# Tuning a nanobody against a ribonuclease P protein

The target is the ribonuclease P protein component from the Parcubacteria group.

Target sequence: MLAKKYRLPVQIALKKRYRSLKSSYFSVKILPGDLEYSRFGVVISKKTAKKAVDRNRLKRIVYDLVGTKKDDISVGDYIISILPPAASLSKEALKTELLKLLT

Starting nanobody, numbered sequentially along the chain: EVQLLESGGGEVQPGGSLRLSCAASGFTLSDASMSWYRQAPGKQREWVSVIDSGGNTYYAESVKGRFTISRDNAKNTLYLQMSSLRAEDTAVYYCAREWIDNDLFLSISWGQGTLVTVKP

Predicted starting complex, target first:
């Protein structure tokens, strides 16, 4: 579970310069943050999952993972995009692939 | 309407070079995060390179040092300069636009692809 203070206001953050991490499953934008802790925003395409409940499930898995692992990754502001191939991953594979990219 | 039209693919010998182009219409290319992907026969589509709206470039490890992504904003065209080509670079190459809308949904637009074949 990710507390509100760790939630990134994505629309504002998108106006900043960023560096990228990429895999077949995720596109991650890393922005310099002004805080001593990380903030996270998660976005997803309707093409990744047609039903809103499925999109929300995928987003929750990602938010829960980063909330649990935030002390293991570099401090910054993160925008995590869940790409369509990630919809075919199990919950555990999704977590594994994202951690590989973030660490 | 967003359209991405790739060109420049073809056959090349190992160690050779090709330049791929992607003509974009329906949006200003420099406002978007623009990527190249590739898909070899029987394999999943994989990311190759990205140029972000600020002009920063990033590459998959397998192509770093050999491929260069660039853009020409006046022509609204994205490029991929490929050098030191290897047999494993054989794939259909796709231009892609990533966009996050006001409702915070990710949208990805794809071109039709251009085939690059590196003969063994």
């Amino acid at each position: 579970m990710l507390a509100k203070k760790y939630r990134l206001p994505v629309q504002i953050a998108l106006k900043k310069r960023y560096r990228s991490l990429k895999s077949s499953y995720f596109s991650v934008k890393i922005l310099p943050g002004d805080l001593e802790y990380s903030r996270f925003g998660v976005v997803i395409s309707k093409k990744t999952a047609k039903k809103a409940v499925d999109r929300n499930r995928l987003k929750r898995i990602v938010y829960d993972l980063v909330g649990t692992k935030k002390d293991d990754i570099s401090v910054g502001d993160y925008i995590i995009s869940i790409l369509p191939p990630a919809a075919s991953l199990s919950k555990e594979a999704l977590k594994t692939e994202l951690l590989k990219l973030l660490t | 309407e967003v359209q991405l039209l790739e060109s420049g693919g073809g056959e090349v010998q190992p160690g050779g070079s090709l330049r791929l182009s992607c003509a974009a219409s329906g949006f200003t290319l420099s406002d978007a995060s623009m990527s190249w992907y590739r898909q070899a026969p029987g394999k999943q589509r994989e990311w190759v390179s990205v140029i972000d709206s600020g002009g920063n470039t990033y590459y998959a490890e397998s192509v770093k040092g050999r491929f260069t992504i660039s853009r020409d904003n006046a022509k609204n065209t994205l490029y991929l300069q490929m050098s030191s080509l290897r047999a494993e670079d054989t794939a259909v190459y796709y231009c892609a636009r990533e966009w996050i809308d006001n409702d915070l949904f990710l949208s990805i637009s794809w071109g039709q692809g251009t085939l690059v074949t590196v003969k063994p």

All structures and binding effects described here are computed predictions, not measurements.

## 1. N102S and L104F

The first candidate makes two substitutions in the binder's CDR3 loop, where N102 grazes target Q11 and L104 rests against target V10 and Q11. The predicted effect is negative, so the starting design remains the parent, the best design so far. The candidate has no reliably modelled binding position, and neither substitution can be singled out.

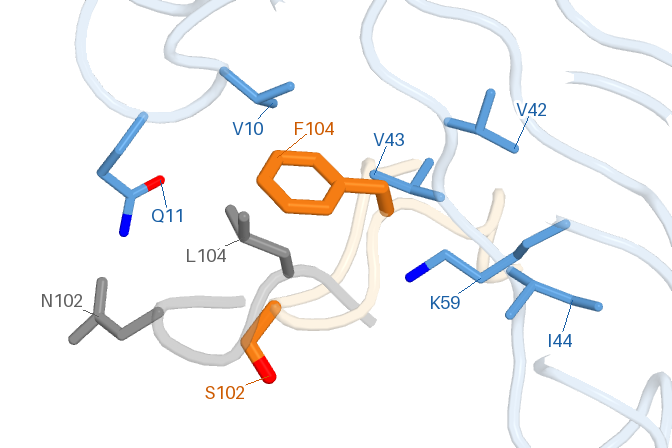
L104F and N102S overlaid on the parent's pose near target V10, Q11 and V43, with old side chains gray, new ones orange and target residues blue. Each close-up shows one of several predicted models, with close polar atoms joined by dashes; a bond that most other predictions lack is treated as absent in the text.

## 2. I100A and F105L

Binder I100 lies against target L14 and V43, and binder F105 against target K46 and R55. Shrinking both has a negative predicted effect, and the parent stays. No dependable pose emerges, though lost nonpolar packing at either site is a plausible cause.

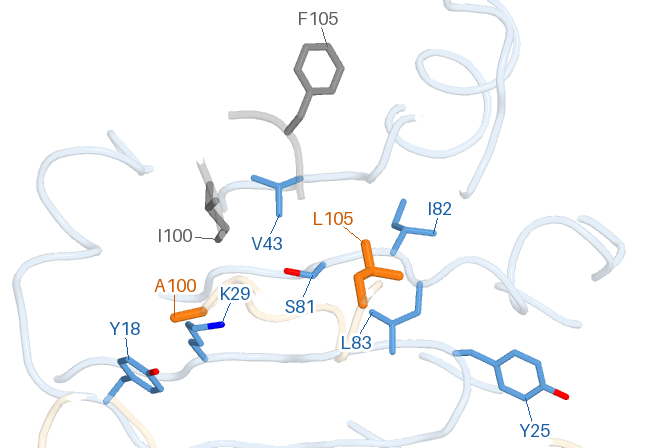
F105L and I100A overlaid on the parent's pose, with target Y18, K29, V43 and S81.

## 3. N102D and L104F

This candidate puts an acid at binder N102, beside target Q11, and again enlarges L104, which contacts target V10 and Q11. The predicted effect is negative, and its placement is uncertain. Phenylalanine is shared with candidate 1, which casts suspicion on it without isolating it.

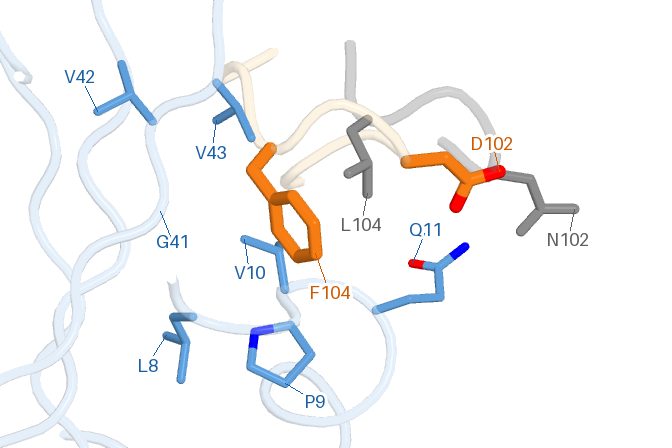
L104F and N102D overlaid on the parent's pose near target P9, V10 and Q11.

## 4. D103P

Proline replaces binder D103, a CDR3 residue with no consistent target contact. The predicted effect is negative, and the parent is kept. With no trustworthy pose, contacts offer no explanation, but proline may restrict the loop unfavorably in this parent.

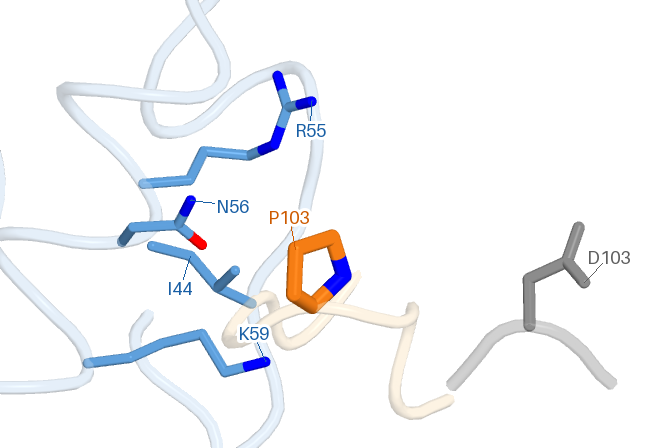
D103P overlaid on the parent's pose, with target I44, R55, N56 and K59.

## 5. S53M, N56W, N102T and F105A

In the binder's CDR2, S53 and N56 brush target Y18. In CDR3, N102 grazes target Q11, while F105 meets target K46 and R55. Together the substitutions have a negative predicted effect and are dropped. The binding position is unresolved, so added bulk in one loop cannot be separated from lost packing in the other.

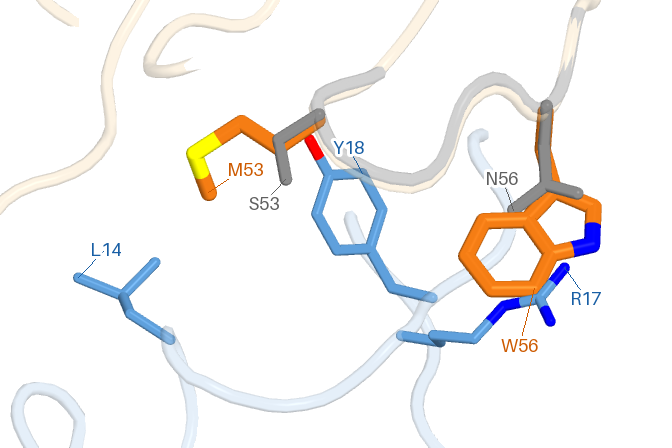
S53M and N56W overlaid on the parent's pose near target L14, R17 and Y18.

## 6. S33D

Binder S33, in CDR1, makes only glancing contact with target Y18. With aspartate here the predicted effect is positive, and this candidate becomes the parent.

D33 forms a salt bridge with target K29 and both packs against and hydrogen-bonds to target Y18. Binder S53 also gains a hydrogen bond to that tyrosine. The gain belongs to this single substitution, probably because a short acidic side chain complements the nearby lysine.

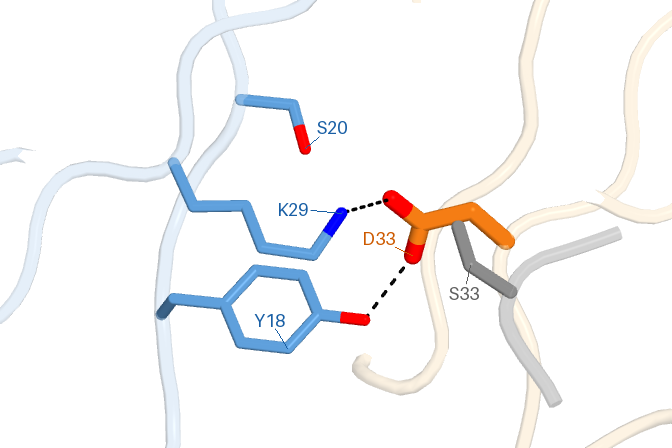
S33D with target Y18, S20 and K29.

## 7. L104M

Methionine replaces binder L104, which sits against target V10 and Q11. The predicted effect is negative, so leucine stays. The candidate cannot be placed with confidence. Since both side chains are nonpolar, the position may prefer leucine's compact, branched shape, which would also fit the phenylalanine candidates.

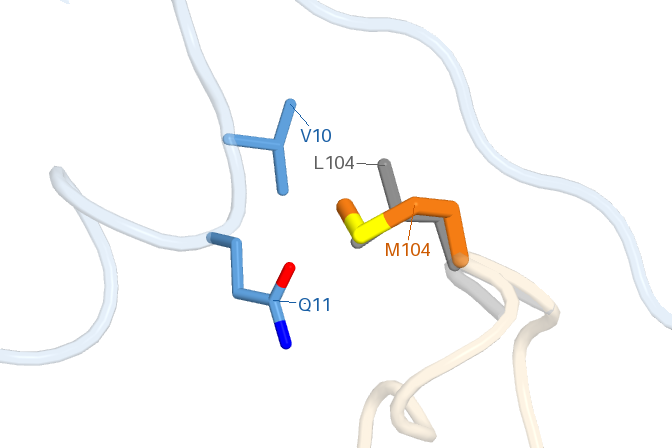
L104M with target V10 and Q11.

## 8. G54N, N56D, Y58F and D103P

Binder G54 and D103 have no lasting contacts, and N56 brushes target Y18. Binder Y58 rests on target S20 and hydrogen-bonds to its backbone. The combined predicted effect is positive, and all four substitutions pass into the new parent.

N54 now packs against target Y18 and hydrogen-bonds to its backbone. F58 lies against target S20 and K22, P103 grazes target Q11, and D56 has no steady partner. Elsewhere, binder S53 adds a backbone hydrogen bond to target Y18, while binder Y37 and W47 gain packing on target P85 and S24, respectively. Binder D33, Y37 and W47 lose hydrogen bonds to target Y18, K22 and S24, in that order.

A closer hold on Y18 may explain the gain, but no substitution is isolated. D103P, unfavorable alone in an earlier parent, may be tolerated here or simply outweighed.

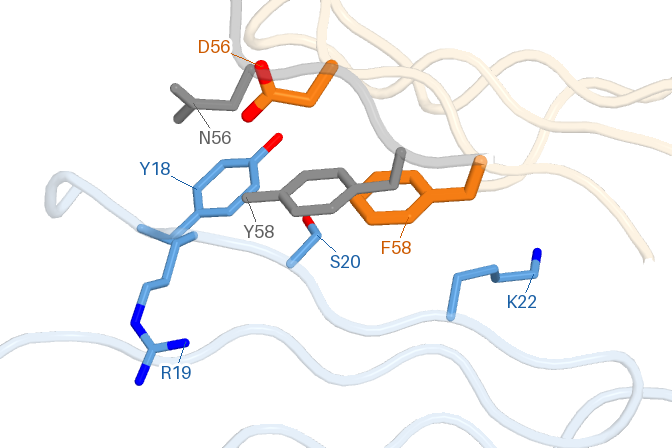
Y58F and N56D with target Y18, R19, S20 and K22.

## 9. D33T and I100L

Binder D33 pairs with target K29, while binder I100 fits against target L14, V43 and I79. The predicted effect is strongly negative, and both are retained. No reliable pose is available. Threonine cannot form the salt bridge, a likely cost, though leucine's different branching may also matter.

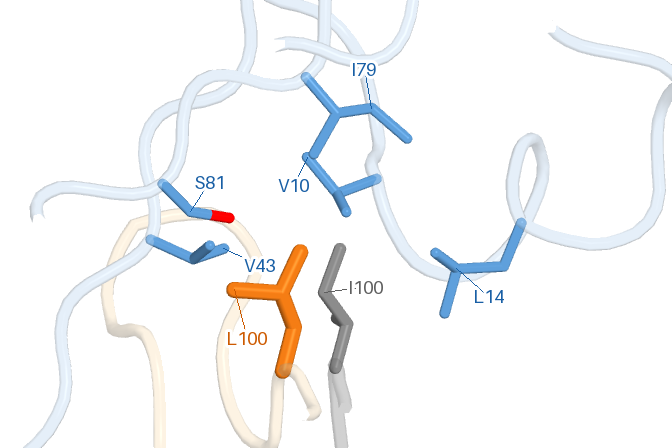
I100L overlaid on the parent's pose among target L14, V43 and I79.

## 10. W99Y and F105V

In the current parent, binder W99 has no stable target contact, and F105 only skims target V43 and I44. Making both smaller gives a positive predicted effect and a new parent.

Y99 still has no steady partner, and V105 grazes target V43. Binder P103 gains packing against target V10, while binder L106 loses a backbone hydrogen bond to target S45. These contacts do not clearly explain the gain; the loop may simply settle better with less bulk.

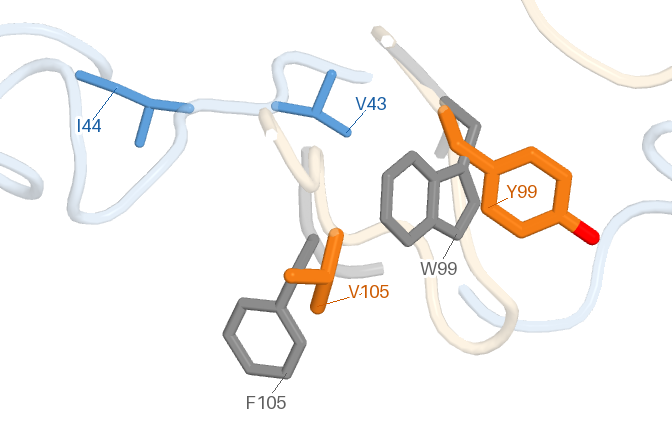
F105V and W99Y with target V43 and I44.

## 11. D33N, S35N, F58R and N102G

Binder D33 bridges to target K29, S35 brushes target K22, F58 covers target S20 and K22, and N102 skims target V10 and Q11. This set has a strongly negative predicted effect and is discarded. Its pose is uncertain, but removing an acid and adding arginine near target lysines plausibly spoils the charge match.

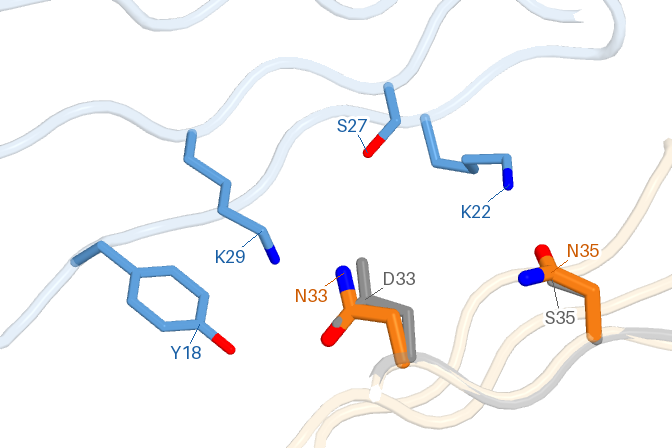
D33N and S35N overlaid on the parent's pose, with target Y18, K22, S27 and K29.

## 12. I108V

Binder I108 nestles against target S45, K47 and P84 and makes a backbone hydrogen bond to K47. The predicted effect of trimming it to valine is negative, so isoleucine stays.

V108 keeps the K47 and P84 contacts but no longer packs against S45. Binder F58 loses its packing on target K22, while binder S35 and W47 gain hydrogen bonds to target K22 and S24, respectively. The new bonds apparently fail to repay the lost packing.

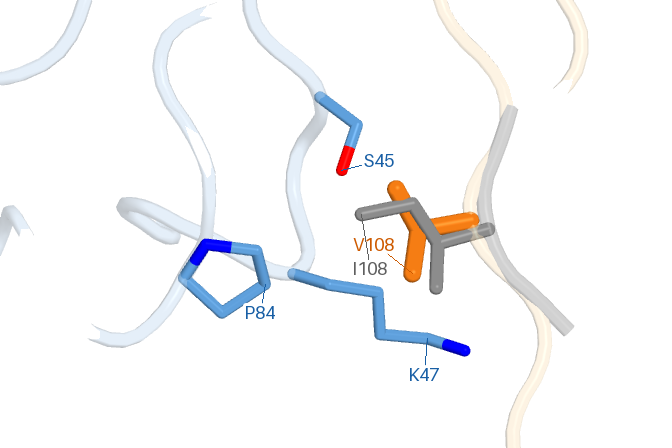
I108V with target S45, K47 and P84.

## 13. D52T

Binder D52 lies against target Y18 and hydrogen-bonds to target S20. With threonine the predicted effect is roughly neutral, and the parent is unchanged.

T52 only brushes target Y18, S20 and K29. Binder S53 loses its backbone bond to target Y18, and E98 its salt bridge to target K22, while L104 gains packing on target V43. The contacts do not explain why these losses cost so little.

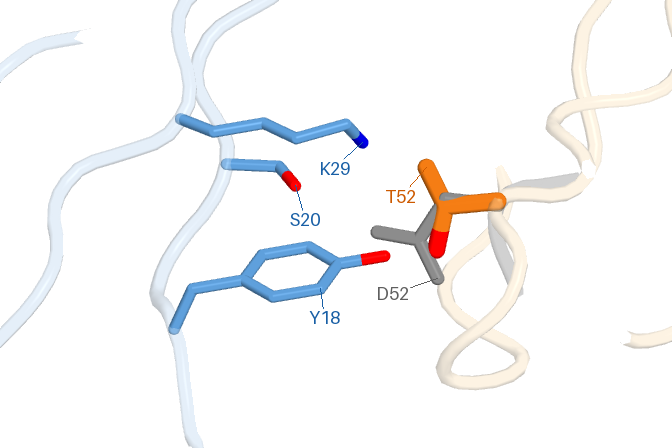
D52T with target Y18, S20 and K29.

## 14. D52I and N54V

Nonpolar residues replace binder D52, which contacts target Y18 and S20, and N54, which holds target Y18 through packing and hydrogen bonds. The predicted effect is strongly negative, and neither is kept.

I52 still packs against both partners, but V54 disengages, and binder S53 loses its backbone bond to Y18. Because position 52 tolerates threonine, losing N54 is the likelier cause, although isoleucine may contribute.

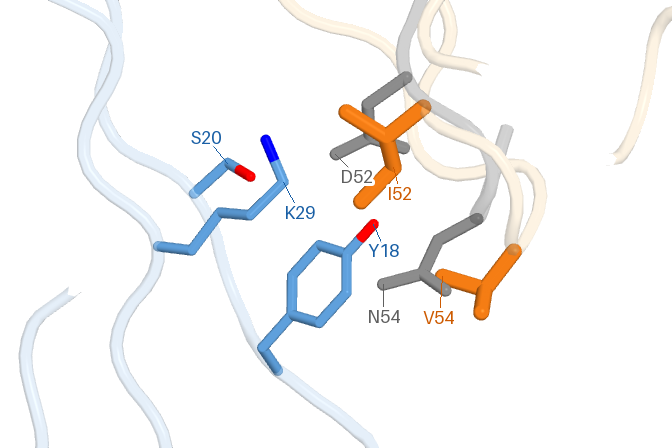
D52I and N54V with target Y18, S20 and K29.

## 15. S53V and N54Y

Binder S53 and N54 both hydrogen-bond to target Y18, and N54 also packs against it. Replacing them has a large negative predicted effect, so the parent stands.

V53 merely grazes Y18. Y54 packs against target R17 and Y18 and still bonds to Y18's backbone, but the bond from its own backbone is gone. Binder Y37, I100 and P103 lose packing, although binder N102 gains packing on target Q11 and L106 gains backbone bonds to target I44 and S45. Small polar residues probably suit the network around Y18 better.

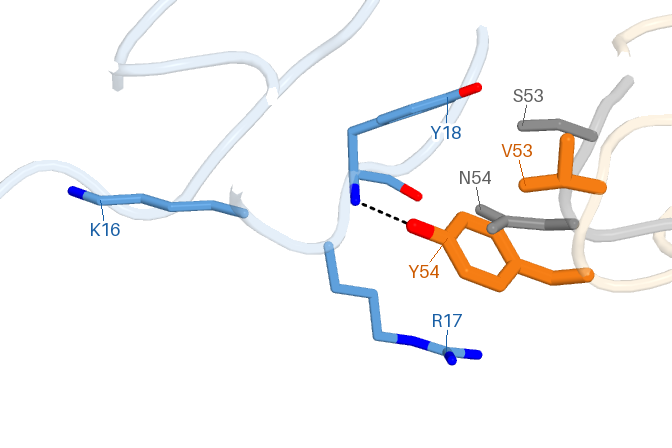
N54Y and S53V with target K16, R17 and Y18.

## 16. D33N, D52K, N102F and L106Q

Binder D33 pairs with target K29, D52 contacts target Y18 and S20, and N102 skims target V10 and Q11. Binder L106 lies along target V43, I44 and S45. The predicted effect is strongly negative, and the set is dropped. No credible pose emerges. A more positive surface near K29 and a polar replacement for leucine are both possible causes.

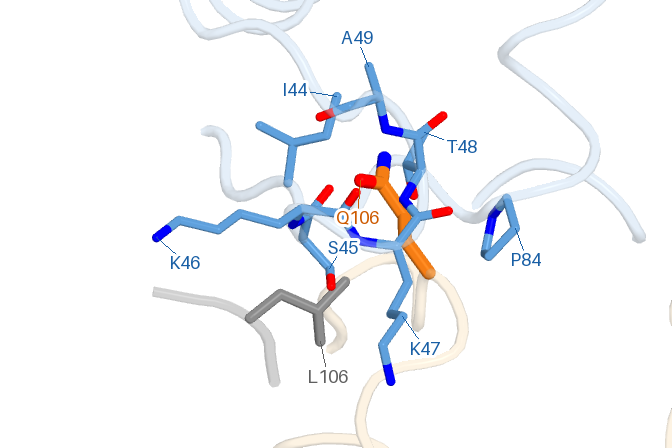
L106Q overlaid on the parent's pose near target I44, S45, K47 and P84.

## 17. Y99W, N102A, L104F and S107E

Binder Y99 and S107 lack steady contacts, N102 brushes target V10 and Q11, and L104 now rests on target I79. The combination has a strongly negative predicted effect, leaving the parent in place.

F104 packs against target V10 instead, A102 grazes target Q11, and W99 and E107 find no regular partner. Binder I100 and P103 lose packing on target K29 and V10, respectively. Phenylalanine may displace the loop, consistent with candidates 1 and 3, but it is never tested alone.

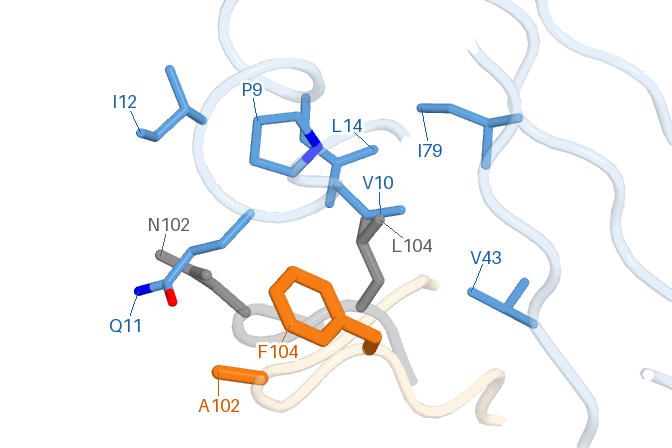
L104F and N102A with target V10, Q11, V43 and I79.

## 18. I108T

Threonine replaces binder I108, which contacts target S45, K47 and P84. Here the predicted effect is strongly negative, and the candidate has no dependable pose. Valine is shorter than isoleucine and threonine is both shorter and polar, so the two results suggest that size and nonpolar character each matter.

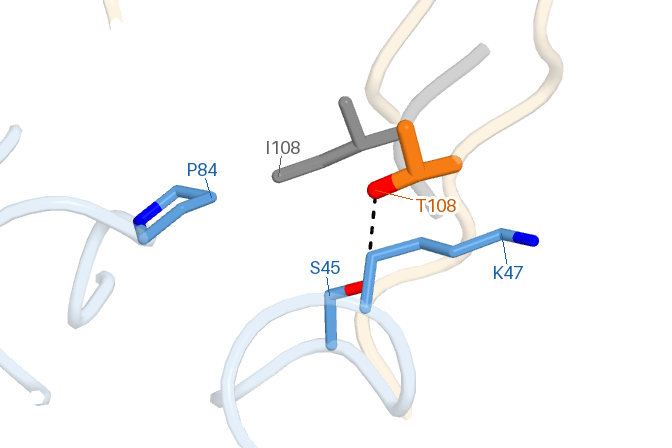
I108T with target S45, K47 and P84.

## The resulting design

Candidate 10 is the best overall, carrying S33D, G54N, N56D, Y58F, W99Y, D103P and F105V. Relative to the start, the predicted effect is strongly positive, and the interface is modelled with moderate confidence.

Final sequence: EVQLLESGGGEVQPGGSLRLSCAASGFTLSDADMSWYRQAPGKQREWVSVIDSNGDTFYAESVKGRFTISRDNAKNTLYLQMSSLRAEDTAVYYCAREYIDNPLVLSISWGQGTLVTVKP

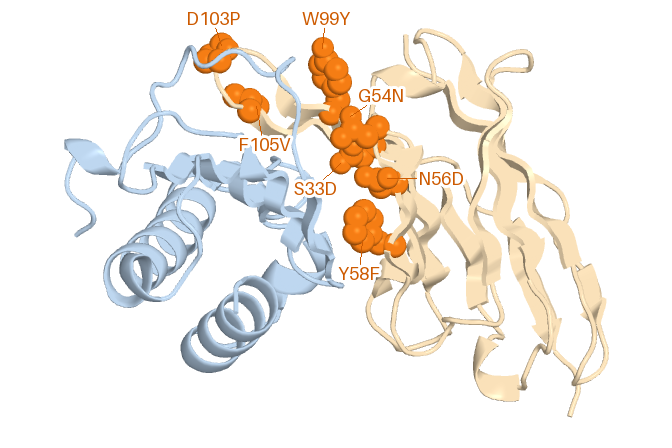
The final complex, with the target pale blue, the binder pale orange and side chains that differ from the start as orange spheres.

## What this target wants from a binder

The predictions favor an acid at binder position 33, facing target K29, and small hydrogen-bonding residues at 53 and 54, around target Y18. Position 52 accepts aspartate or threonine. Binder E98 pairs with target K22, against which binder W47, V50 and F58 also pack, though none of these is tested alone.

In CDR3, they favor branched nonpolar side chains. The evidence is clearest for L104, against target I79, and I108, against target S45, K47 and P84. Support for I100, on target L14 and K29, and L106, along target V43 to S45, comes only from combined substitutions.

The predictions argue against neutralizing D33, adding positive charge near the target's lysines, making positions 53 and 54 bulky or nonpolar, replacing L104 with methionine or phenylalanine, and making I108 shorter or polar.